# Side-chain changes in a minibinder against a DUF1905 domain-containing protein

The target is a DUF1905 domain-containing protein from Actinomycetes.

Target sequence: MSGIEFDTELVKERNAVRLWLPAELAQRLGDERLVPAVVTINGTPVRTTLHKMNGGYMMAVNKAVQGQMGATAGDAVHVLVERDSAERTVEVPANLADALAKAGARDAFDKLTPFRQNELLKSVTSARTDDTRARRIDQAVQALTSTAG

Starting binder: SEEEEEIYEAIVNEMDEDEIIDVFRKLEDKGDREAIKEIVKKMALFQLMHILFKLEDYGYYALARELIRFLDKEELIFYIKNQ

A model of the two together, with the target as the first chain:
Amino acid sequence: MSGIEFDTELVKERNAVRLWLPAELAQRLGDERLVPAVVTINGTPVRTTLHKMNGGYMMAVNKAVQGQMGATAGDAVHVLVERDSAERTVEVPANLADALAKAGARDAFDKLTPFRQNELLKSVTSARTDDTRARRIDQAVQALTSTAG
Amino acid sequence: SEEEEEIYEAIVNEMDEDEIIDVFRKLEDKGDREAIKEIVKKMALFQLMHILFKLEDYGYYALARELIRFLDKEELIFYIKNQ
């Protein structure tokens, strides 16, 4: 079974537009509070995280996605929801990877969420000098290997 | 001001959840609790729950607690029921 397929209407709630996966269909996705998913809306795929609410799942549909699919609040849409079971991998630059391995911190880095992994990667890759980059790599390693637990 | 209101509305309407979390983290660092409060007031309940669940998943418990302080009564009750 490749996914959950249904029709629904986009709804404006306060200052946002939302898409609701009804509770009766939500059972097929699971019972987790947050579910990584690819949600295809009128043929436009969105990689997102669905969150549990009122027995179903919800996601925001931001203005960029609305523009891409040509639909907004009040419009009917066709939806395909697929669980995104593939681990979202983050490319680690060789110098950071080497420093993590040397410190025995690679496993700690791998257990971080993709968001926190990307924070560290942005800090390292945005450095304009080799000295700044080396310092930021050391800071990342120290944060992951803190003895004060 | 009207410029601040437009900026806060743009944040809520245009950014994804991780970008909004980045904004909250920067505001927390600056100590700008009034801006945090004003952005929270513009967010829908489903957005607030999504942000709070992600903050907890990311380990940003202090920021999550700060956002919780700005929830209205109905939002807070909903959050507690869904722990």
């Amino acid at each position: 079974m490749s996914g959950i397929e249904f029709d629904t209407e986009l709804v404006k709630e306060r200052n946002a537009v939302r898409l609701w996966l009804p509770a009766e269909l939500a059972q097929r996705l699971g019972d987790e509070r947050l579910v990584p998913a690819v949600v295809t809306i009128n043929g436009t795929p969105v990689r997102t995280t669905l969150h549990k609410m009122n027995g179903g799942y919800m996601m925001a549909v931001n203005k960029a996605v609305q523009g891409q699919m040509g639909a907004t609040a009040g419009d009917a849409v066709h939806v395909l929801v697929e669980r995104d079971s593939a681990e979202r991998t983050v490319e680690v630059p060789a110098n950071l990877a080497d420093a993590l391995a040397k410190a025995g911190a690679r496993d700690a880095f791998d257990k971080l969420t993709p968001f926190r992994q990307n924070e560290l990667l942005k800090s390292v890759t945005s450095a304009r000098t080799d000295d700044t980059r080396a310092r930021r790599i050391d800071q990342a390693v120290q944060a992951l290997t803190s003895t004060a637990g | 001001s009207e410029e601040e209101e437009e900026i806060y509305e743009a944040i809520v309407n245009e950014m994804d959840e991780d970008e909004i979390i980045d904004v909250f983290r920067k505001l927390e660092d600056k100590g700008d609790r009034e801006a945090i409060k004003e952005i929270v007031k513009k967010m829908a309940l489903f957005q607030l729950m999504h942000i709070l669940f992600k903050l907890e998943d990311y380990g940003y418990y202090a920021l999550a607690r700060e956002l919780i302080r700005f929830l209205d009564k109905e939002e807070l009750i909903f959050y507690i029921k869904n722990q």

All structures and all shifts in binding described here come from computation, and none has been checked by experiment.

## 1. Glu14→Asp and Glu56→Arg

Binder Glu14 rests against target Lys63, and binder Glu56 forms a salt bridge with target Arg33. The variant comes out far behind the starting design in the prediction and is dropped. Asp14 pairs with Lys63, but Arg56 finds no stable partner, and the binder loses hydrogen bonds to target Thr49 and His51. Repulsion between Arg56 and Arg33 is plausible, though neither change is tested alone.

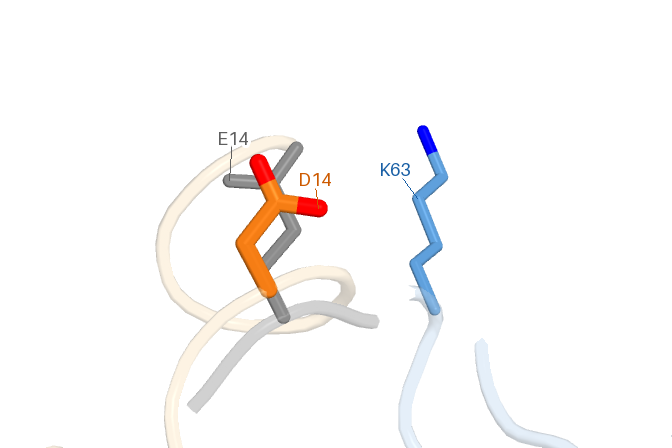
Glu14→Asp beside target Lys63, with the old side chain gray, the new one orange and target residues blue. Throughout, dashed lines are the polar contacts of just the one model drawn; the text counts only contacts that most of the models share.

## 2. Asn13→Ala and Arg25→Tyr

Binder Asn13 touches target Asn15 and Lys63, while binder Arg25 pairs with target Glu119. Together the changes are expected to help, and they become the baseline. Ala13 makes a backbone-to-backbone hydrogen bond with Lys63, and Tyr25 lies against target Phe115. The new backbone bond may contribute, but the credit cannot be divided.

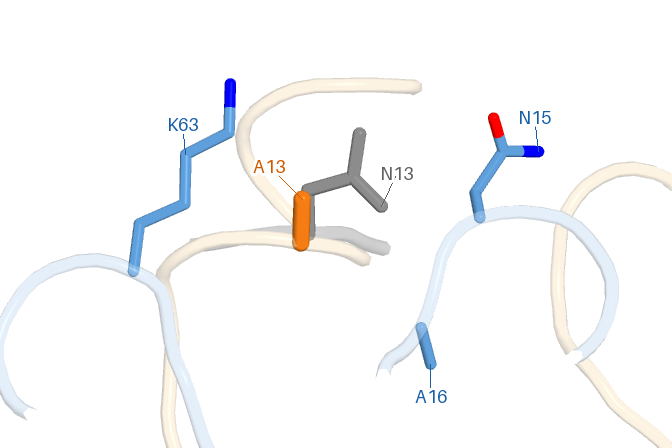
Asn13→Ala with target Asn15, Ala16 and Lys63.

## 3. His50→Met

Binder His50, in helix 4, touches and hydrogen-bonds to target Thr49 and His51. Methionine is computed to be favorable and joins the baseline. It packs against target His51, Met53, Met59 and Ala60, while binder Glu17 gains a hydrogen bond to His51. A flexible, nonpolar side chain probably suits this methionine-rich strand surface better than a polar ring.

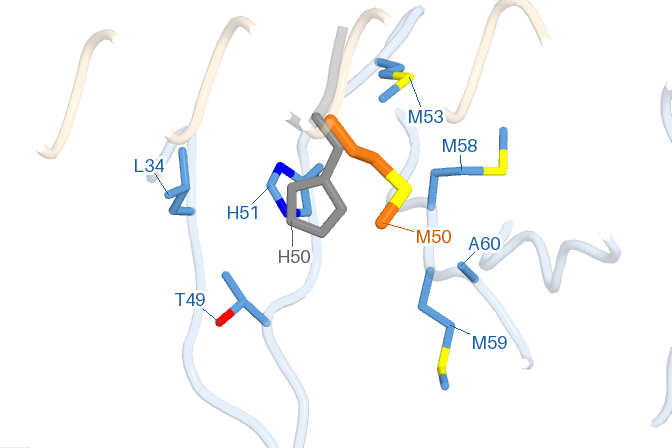
His50→Met among target Thr49, His51, Met53, Met59 and Ala60.

## 4. Tyr25→Arg

In the current baseline, binder Tyr25 hydrogen-bonds to target Arg116. Restoring arginine leaves the prediction about level, so tyrosine stays. Arg25 sits near the like charge of Arg116 at little apparent cost, which suggests that variant 2 owes more to Ala13.

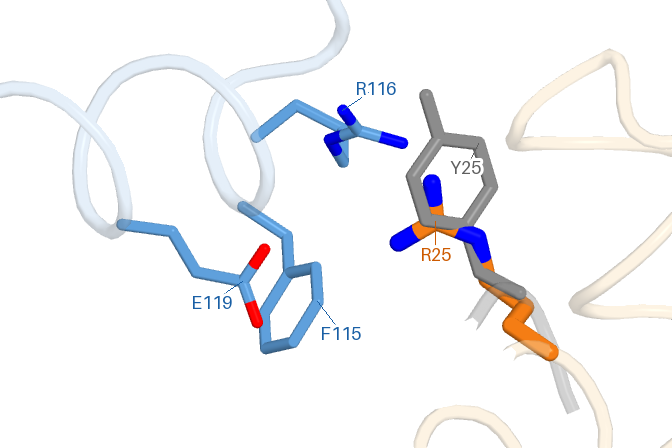
Tyr25→Arg near target Phe115, Arg116 and Glu119.

## 5. Glu9→Tyr, Glu56→Ser and Asn82→Gln

Binder Glu9 grazes target Asn15, Glu56 pairs with target Arg33, and Asn82 hydrogen-bonds to the backbone of target Asn54. The variant is computed to be neutral and is not kept. Tyr9 packs against Asn15, Gln82 adds a hydrogen bond to Asn54, and Ser56 has no lasting contact. The Arg33 salt bridge seems dispensable, unless the other changes offset its loss.

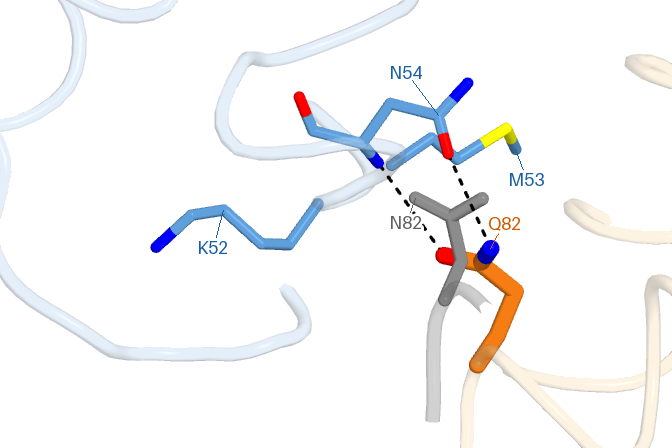
Asn82→Gln beside target Lys52, Met53 and Asn54.

## 6. Glu9→Lys and Asp22→Ser

Binder Glu9 only brushes target Asn15, and binder Asp22 lies against target Phe115. No appreciable effect is expected, and the baseline stands. Lys9 remains marginal, and Ser22 scarcely reaches target Phe115 and Glu119, so both positions appear peripheral.

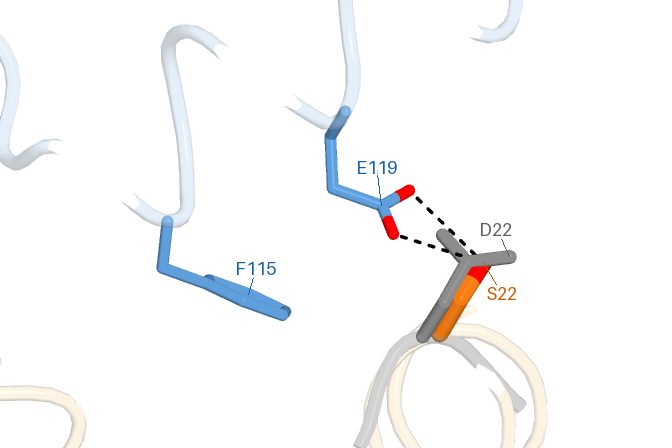
Asp22→Ser near target Phe115 and Glu119.

## 7. Ala13→Glu, Glu14→Trp and Asp22→Asn

In this baseline, binder Ala13 makes only glancing contact with target Asn15, Asn62 and Lys63. Binder Glu14 rests on Lys63, and Asp22 on target Phe115. The variant comes out ahead in the prediction, and all three changes are carried forward.

Binder Glu13 packs against Asn15 and Lys63, holding the lysine by a salt bridge and a backbone hydrogen bond. Trp14 covers Lys63 and target Ala64, with its backbone bonded to Asn62, while Asn22 still touches Phe115. Charge pairing and broader packing around Lys63 probably explain the gain, although no change is isolated.

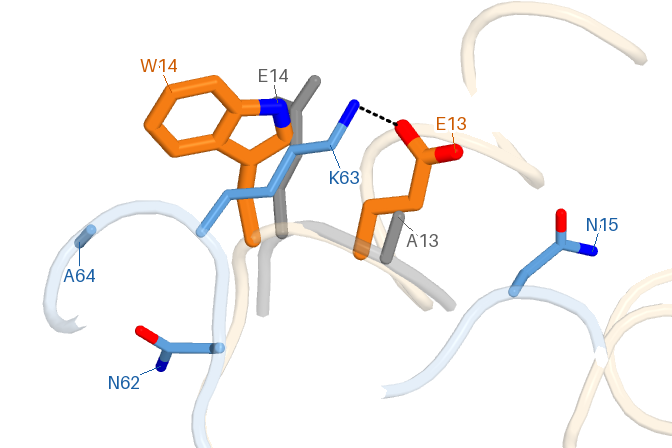
Ala13→Glu and Glu14→Trp with target Asn15, Asn62, Lys63 and Ala64.

## 8. Ala44→Arg

Binder Ala44, in the loop before helix 4, sits against target Glu13. Arginine is expected to hurt badly and is rejected. No reliable bound arrangement emerges, so its contacts are unknown. The site may be too cramped for a long side chain, even one opposite in charge to the glutamate.

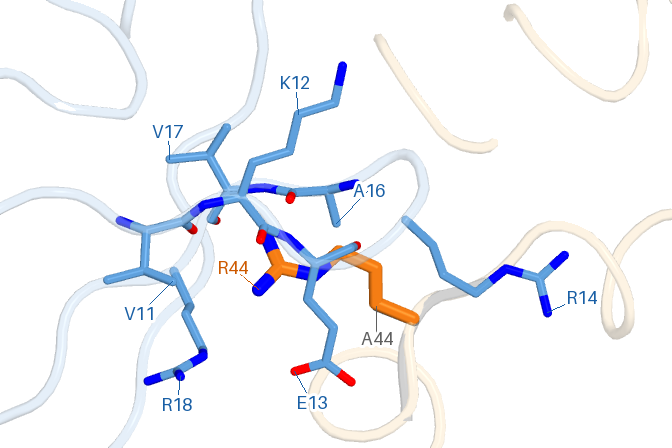
Ala44→Arg laid onto the earlier design's pose, near target Glu13, Arg14 and Ala16.

## 9. Glu17→Ala and Phe46→Tyr

Binder Glu17 touches and hydrogen-bonds to target His51. Binder Phe46 nestles among target Glu13, Ala16, Val17, Arg18, Met58 and Ala60. This pair is computed to be strongly unfavorable and is discarded. Ala17 loses His51, and Tyr46 leaves Ala16, Val17 and Ala60 while reaching target Met53. The added hydroxyl may displace the ring, but the missing His51 bond could also matter.

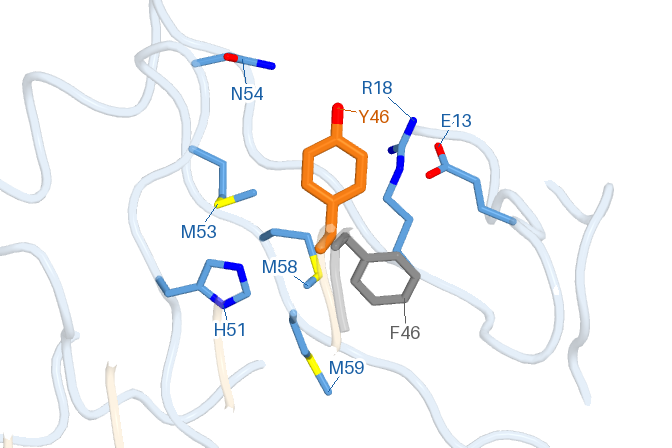
Phe46→Tyr among target Glu13, Arg18, Met53 and Met58.

## 10. Gln47→Phe, Met50→Val and Asp57→Ile

Binder Gln47 skims target Ala16, Met50 spans target His51, Met53, Met59 and Ala60, and Asp57 touches target Leu34. The prediction puts the variant far behind, leaving the baseline intact. Phe47 meets Ala60 and Ile57 keeps Leu34, but Val50 no longer reaches Met59 or Ala60. Short, branched valine may underfill the site, though crowding by Phe47 is also possible.

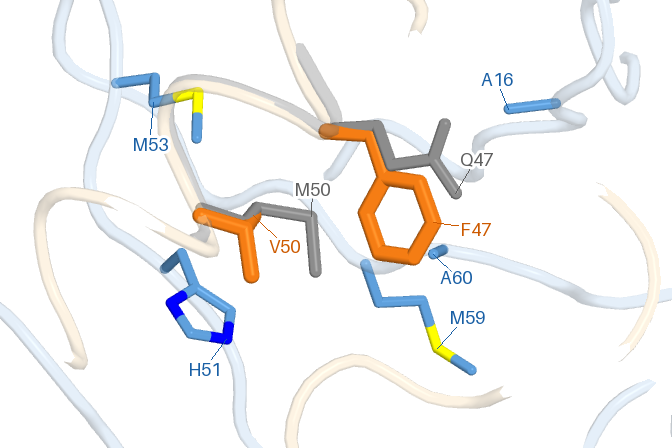
Met50→Val and Gln47→Phe with target Ala16, His51, Met53, Met59 and Ala60.

## 11. Glu6→Arg

Binder Glu6, in helix 1, has no persistent contact with the target. Reversing its charge is computed to make little difference, and the change is not adopted. Arg6 also stays clear of the target, which probably explains the indifference.

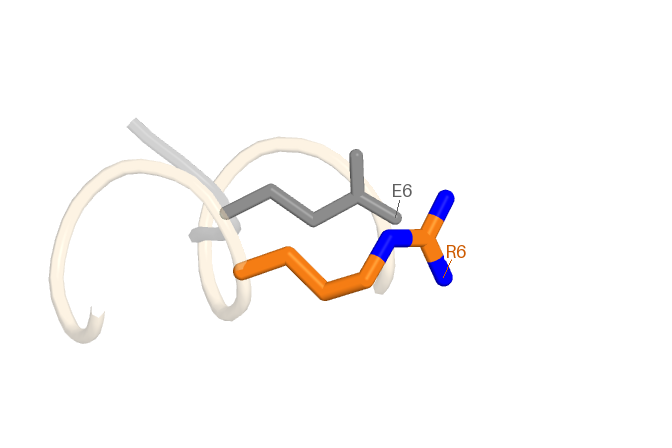
Glu6→Arg, with no target residue close enough to draw.

## 12. Phe46→Ser and Asp57→Lys

Binder Phe46 occupies the site around target Ala16, Val17, Met58 and Ala60, and binder Asp57 touches target Leu34. The changes are expected to hurt greatly and are set aside. Ser46 hydrogen-bonds to target Glu13 and touches target Met53, while Lys57 retains Leu34. Lost aromatic packing is the likelier cause, though the new charge at 57 may contribute.

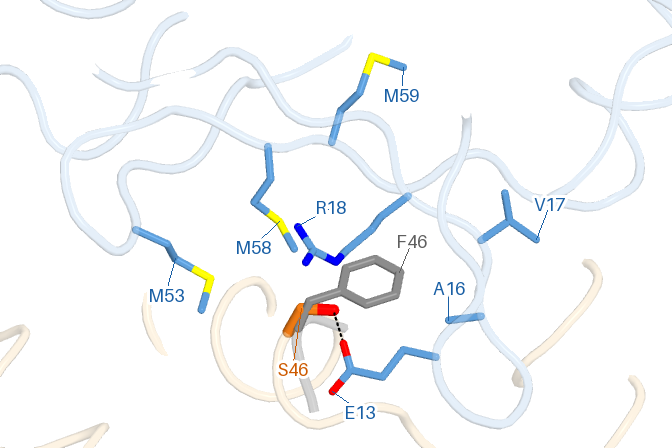
Phe46→Ser among target Glu13, Ala16, Val17, Met53 and Met58.

## 13. Asp16→Asn and Lys42→Leu

Binder Asp16 lightly touches target Asn62, and the backbone of binder Lys42 hydrogen-bonds to target Asn15. The variant runs even with the baseline in the prediction and is not retained. Both contacts persist, presumably because one is marginal and the other needs no particular side chain.

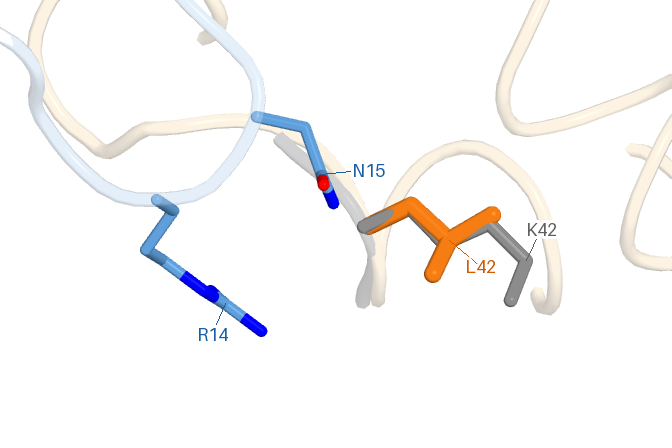
Lys42→Leu beside target Arg14 and Asn15.

## 14. Asp57→Ala and Phe78→Lys

Binder Asp57 contacts target Leu34, and binder Phe78, in helix 6, lies against target Met53 and Asn54. The combination is computed to be unfavorable, so the baseline holds. Ala57 hardly reaches Leu34, Lys78 settles on nothing, and binder Phe53 also leaves Met53. Uncovering that nonpolar methionine may be costly, although the shorter side chain at 57 could share the blame.

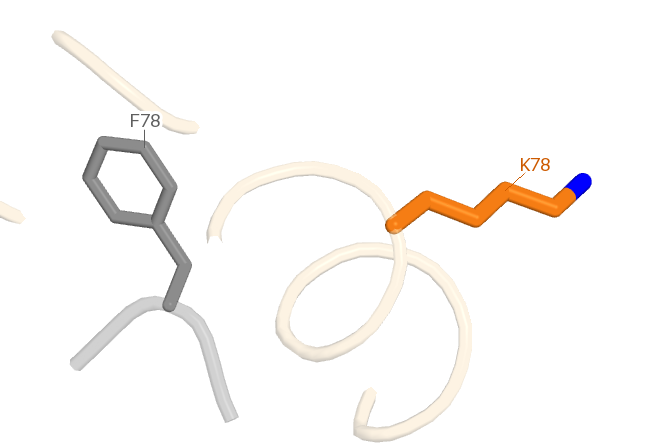
Phe78→Lys, with the old binder laid onto the new pose and no target residue close enough to draw.

## 15. Tyr25→Arg, Lys42→His and Met50→Phe

Binder Tyr25 now rests on target Phe115, the Lys42 backbone bonds to target Asn15, and Met50 covers target His51, Met53, Met59 and Ala60. The prediction shows essentially no shift, and the variant is passed over. Arg25 pairs with target Glu119, His42 preserves the backbone bond, and Phe50 keeps the methionine's partners while adding target Met58. Position 50 apparently accepts either large nonpolar side chain.

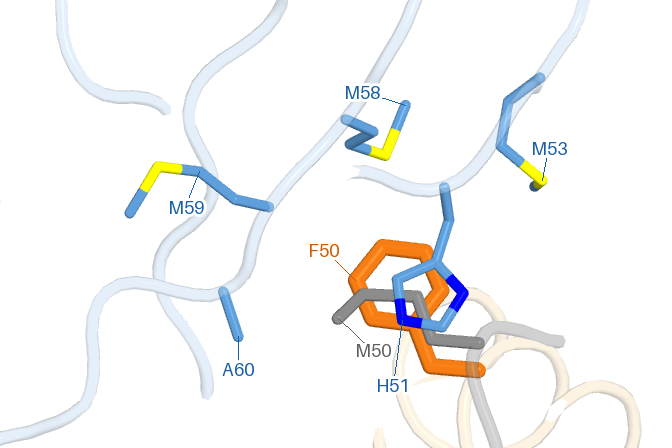
Met50→Phe among target His51, Met53, Met58, Met59 and Ala60.

## 16. Asp57→Asn

Binder Asp57 lies against target Leu34. The amide is expected neither to help nor to hurt, and aspartate stays. Asn57 keeps the same contact, suggesting that the negative charge is unimportant.

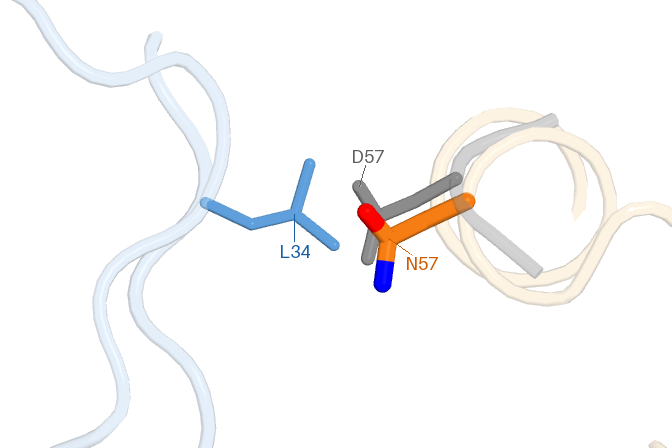
Asp57→Asn beside target Leu34.

## 17. Lys41→Arg

Binder Lys41, in helix 3, hydrogen-bonds through its backbone to target Arg14. Arginine is computed to be equivalent and is not taken up. The bond survives, as is reasonable for a main-chain contact and a swap that conserves charge.

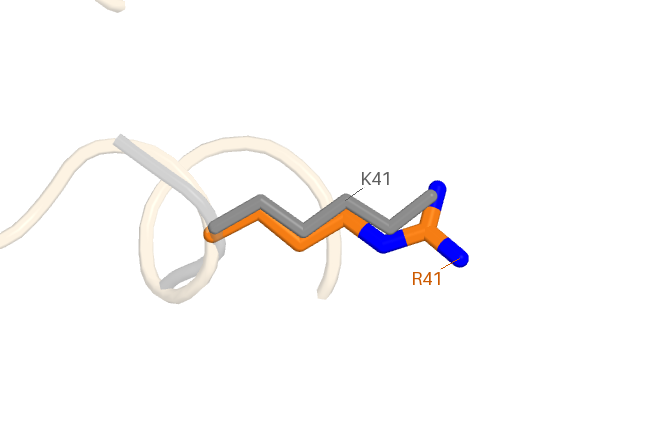
Lys41→Arg, with no target residue close enough to draw.

## 18. Val12→Gln, Asp57→Trp and Asn82→Gln

Binder Val12 packs against target Asn15, Asp57 touches target Leu34, and Asn82 hydrogen-bonds to target Asn54. The variant comes out roughly level in the prediction and is not kept. Gln12 only brushes Asn15 and target Ala16, Trp57 stays on Leu34, and Gln82 keeps Asn54 while adding a backbone hydrogen bond to target Arg33. Losses elsewhere, including the salt bridge to target Lys63, may cancel any gain.

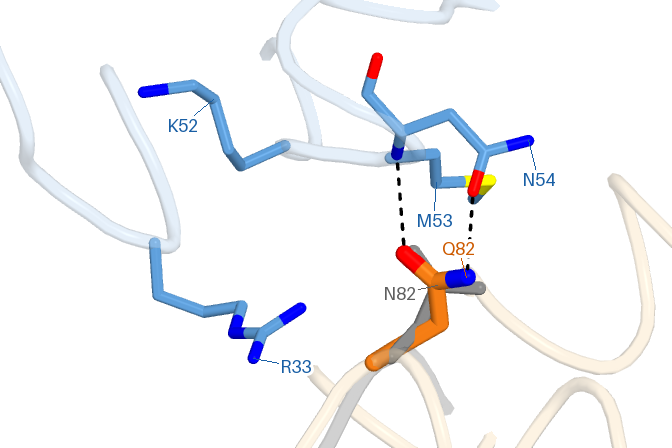
Asn82→Gln with target Arg33, Lys52, Met53 and Asn54.

## What the target asks of a binder

The best design overall is variant 7, which differs from the start by Asn13→Glu, Glu14→Trp, Asp22→Asn, Arg25→Tyr and His50→Met. It comes out far ahead of the start in the prediction, with a confidently modelled interface.

Final binder: SEEEEEIYEAIVEWMDEDEIINVFYKLEDKGDREAIKEIVKKMALFQLMMILFKLEDYGYYALARELIRFLDKEELIFYIKNQ

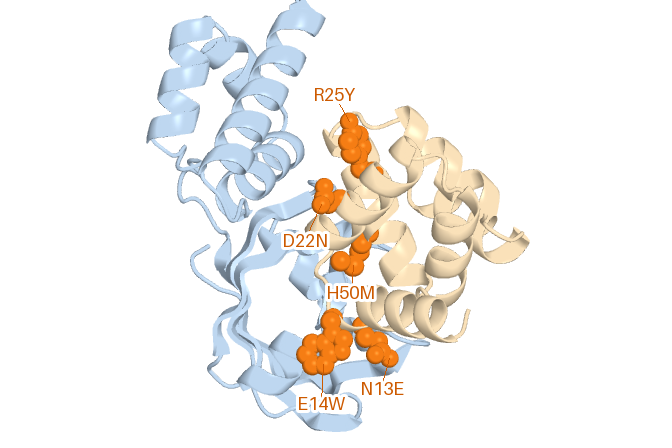
The final complex, with the target pale blue, the binder pale orange and side chains that differ from the start as orange spheres.

The predictions favor nonpolar packing by binder helix 4 on the target's strands. Binder position 46 does best as phenylalanine, and position 50 as a large hydrophobic residue, with methionine the best supported. Binder Phe78 beside target Met53 and binder Glu17 at target His51 appear worth keeping. Around target Lys63, the favored combination is an acid at binder position 13 and tryptophan at 14.

Binder positions 41 and 42 contribute through their backbones and tolerate the side chains tried. Positions 6, 9, 16, 22 and 25 also appear permissive, and 57 accepts asparagine or tryptophan.

The clearest thing to avoid is arginine in place of the small binder Ala44. On the evidence of combined changes only, the predictions also disfavor serine or tyrosine at binder position 46, valine at 50, lysine at 78, and arginine at 56 near target Arg33.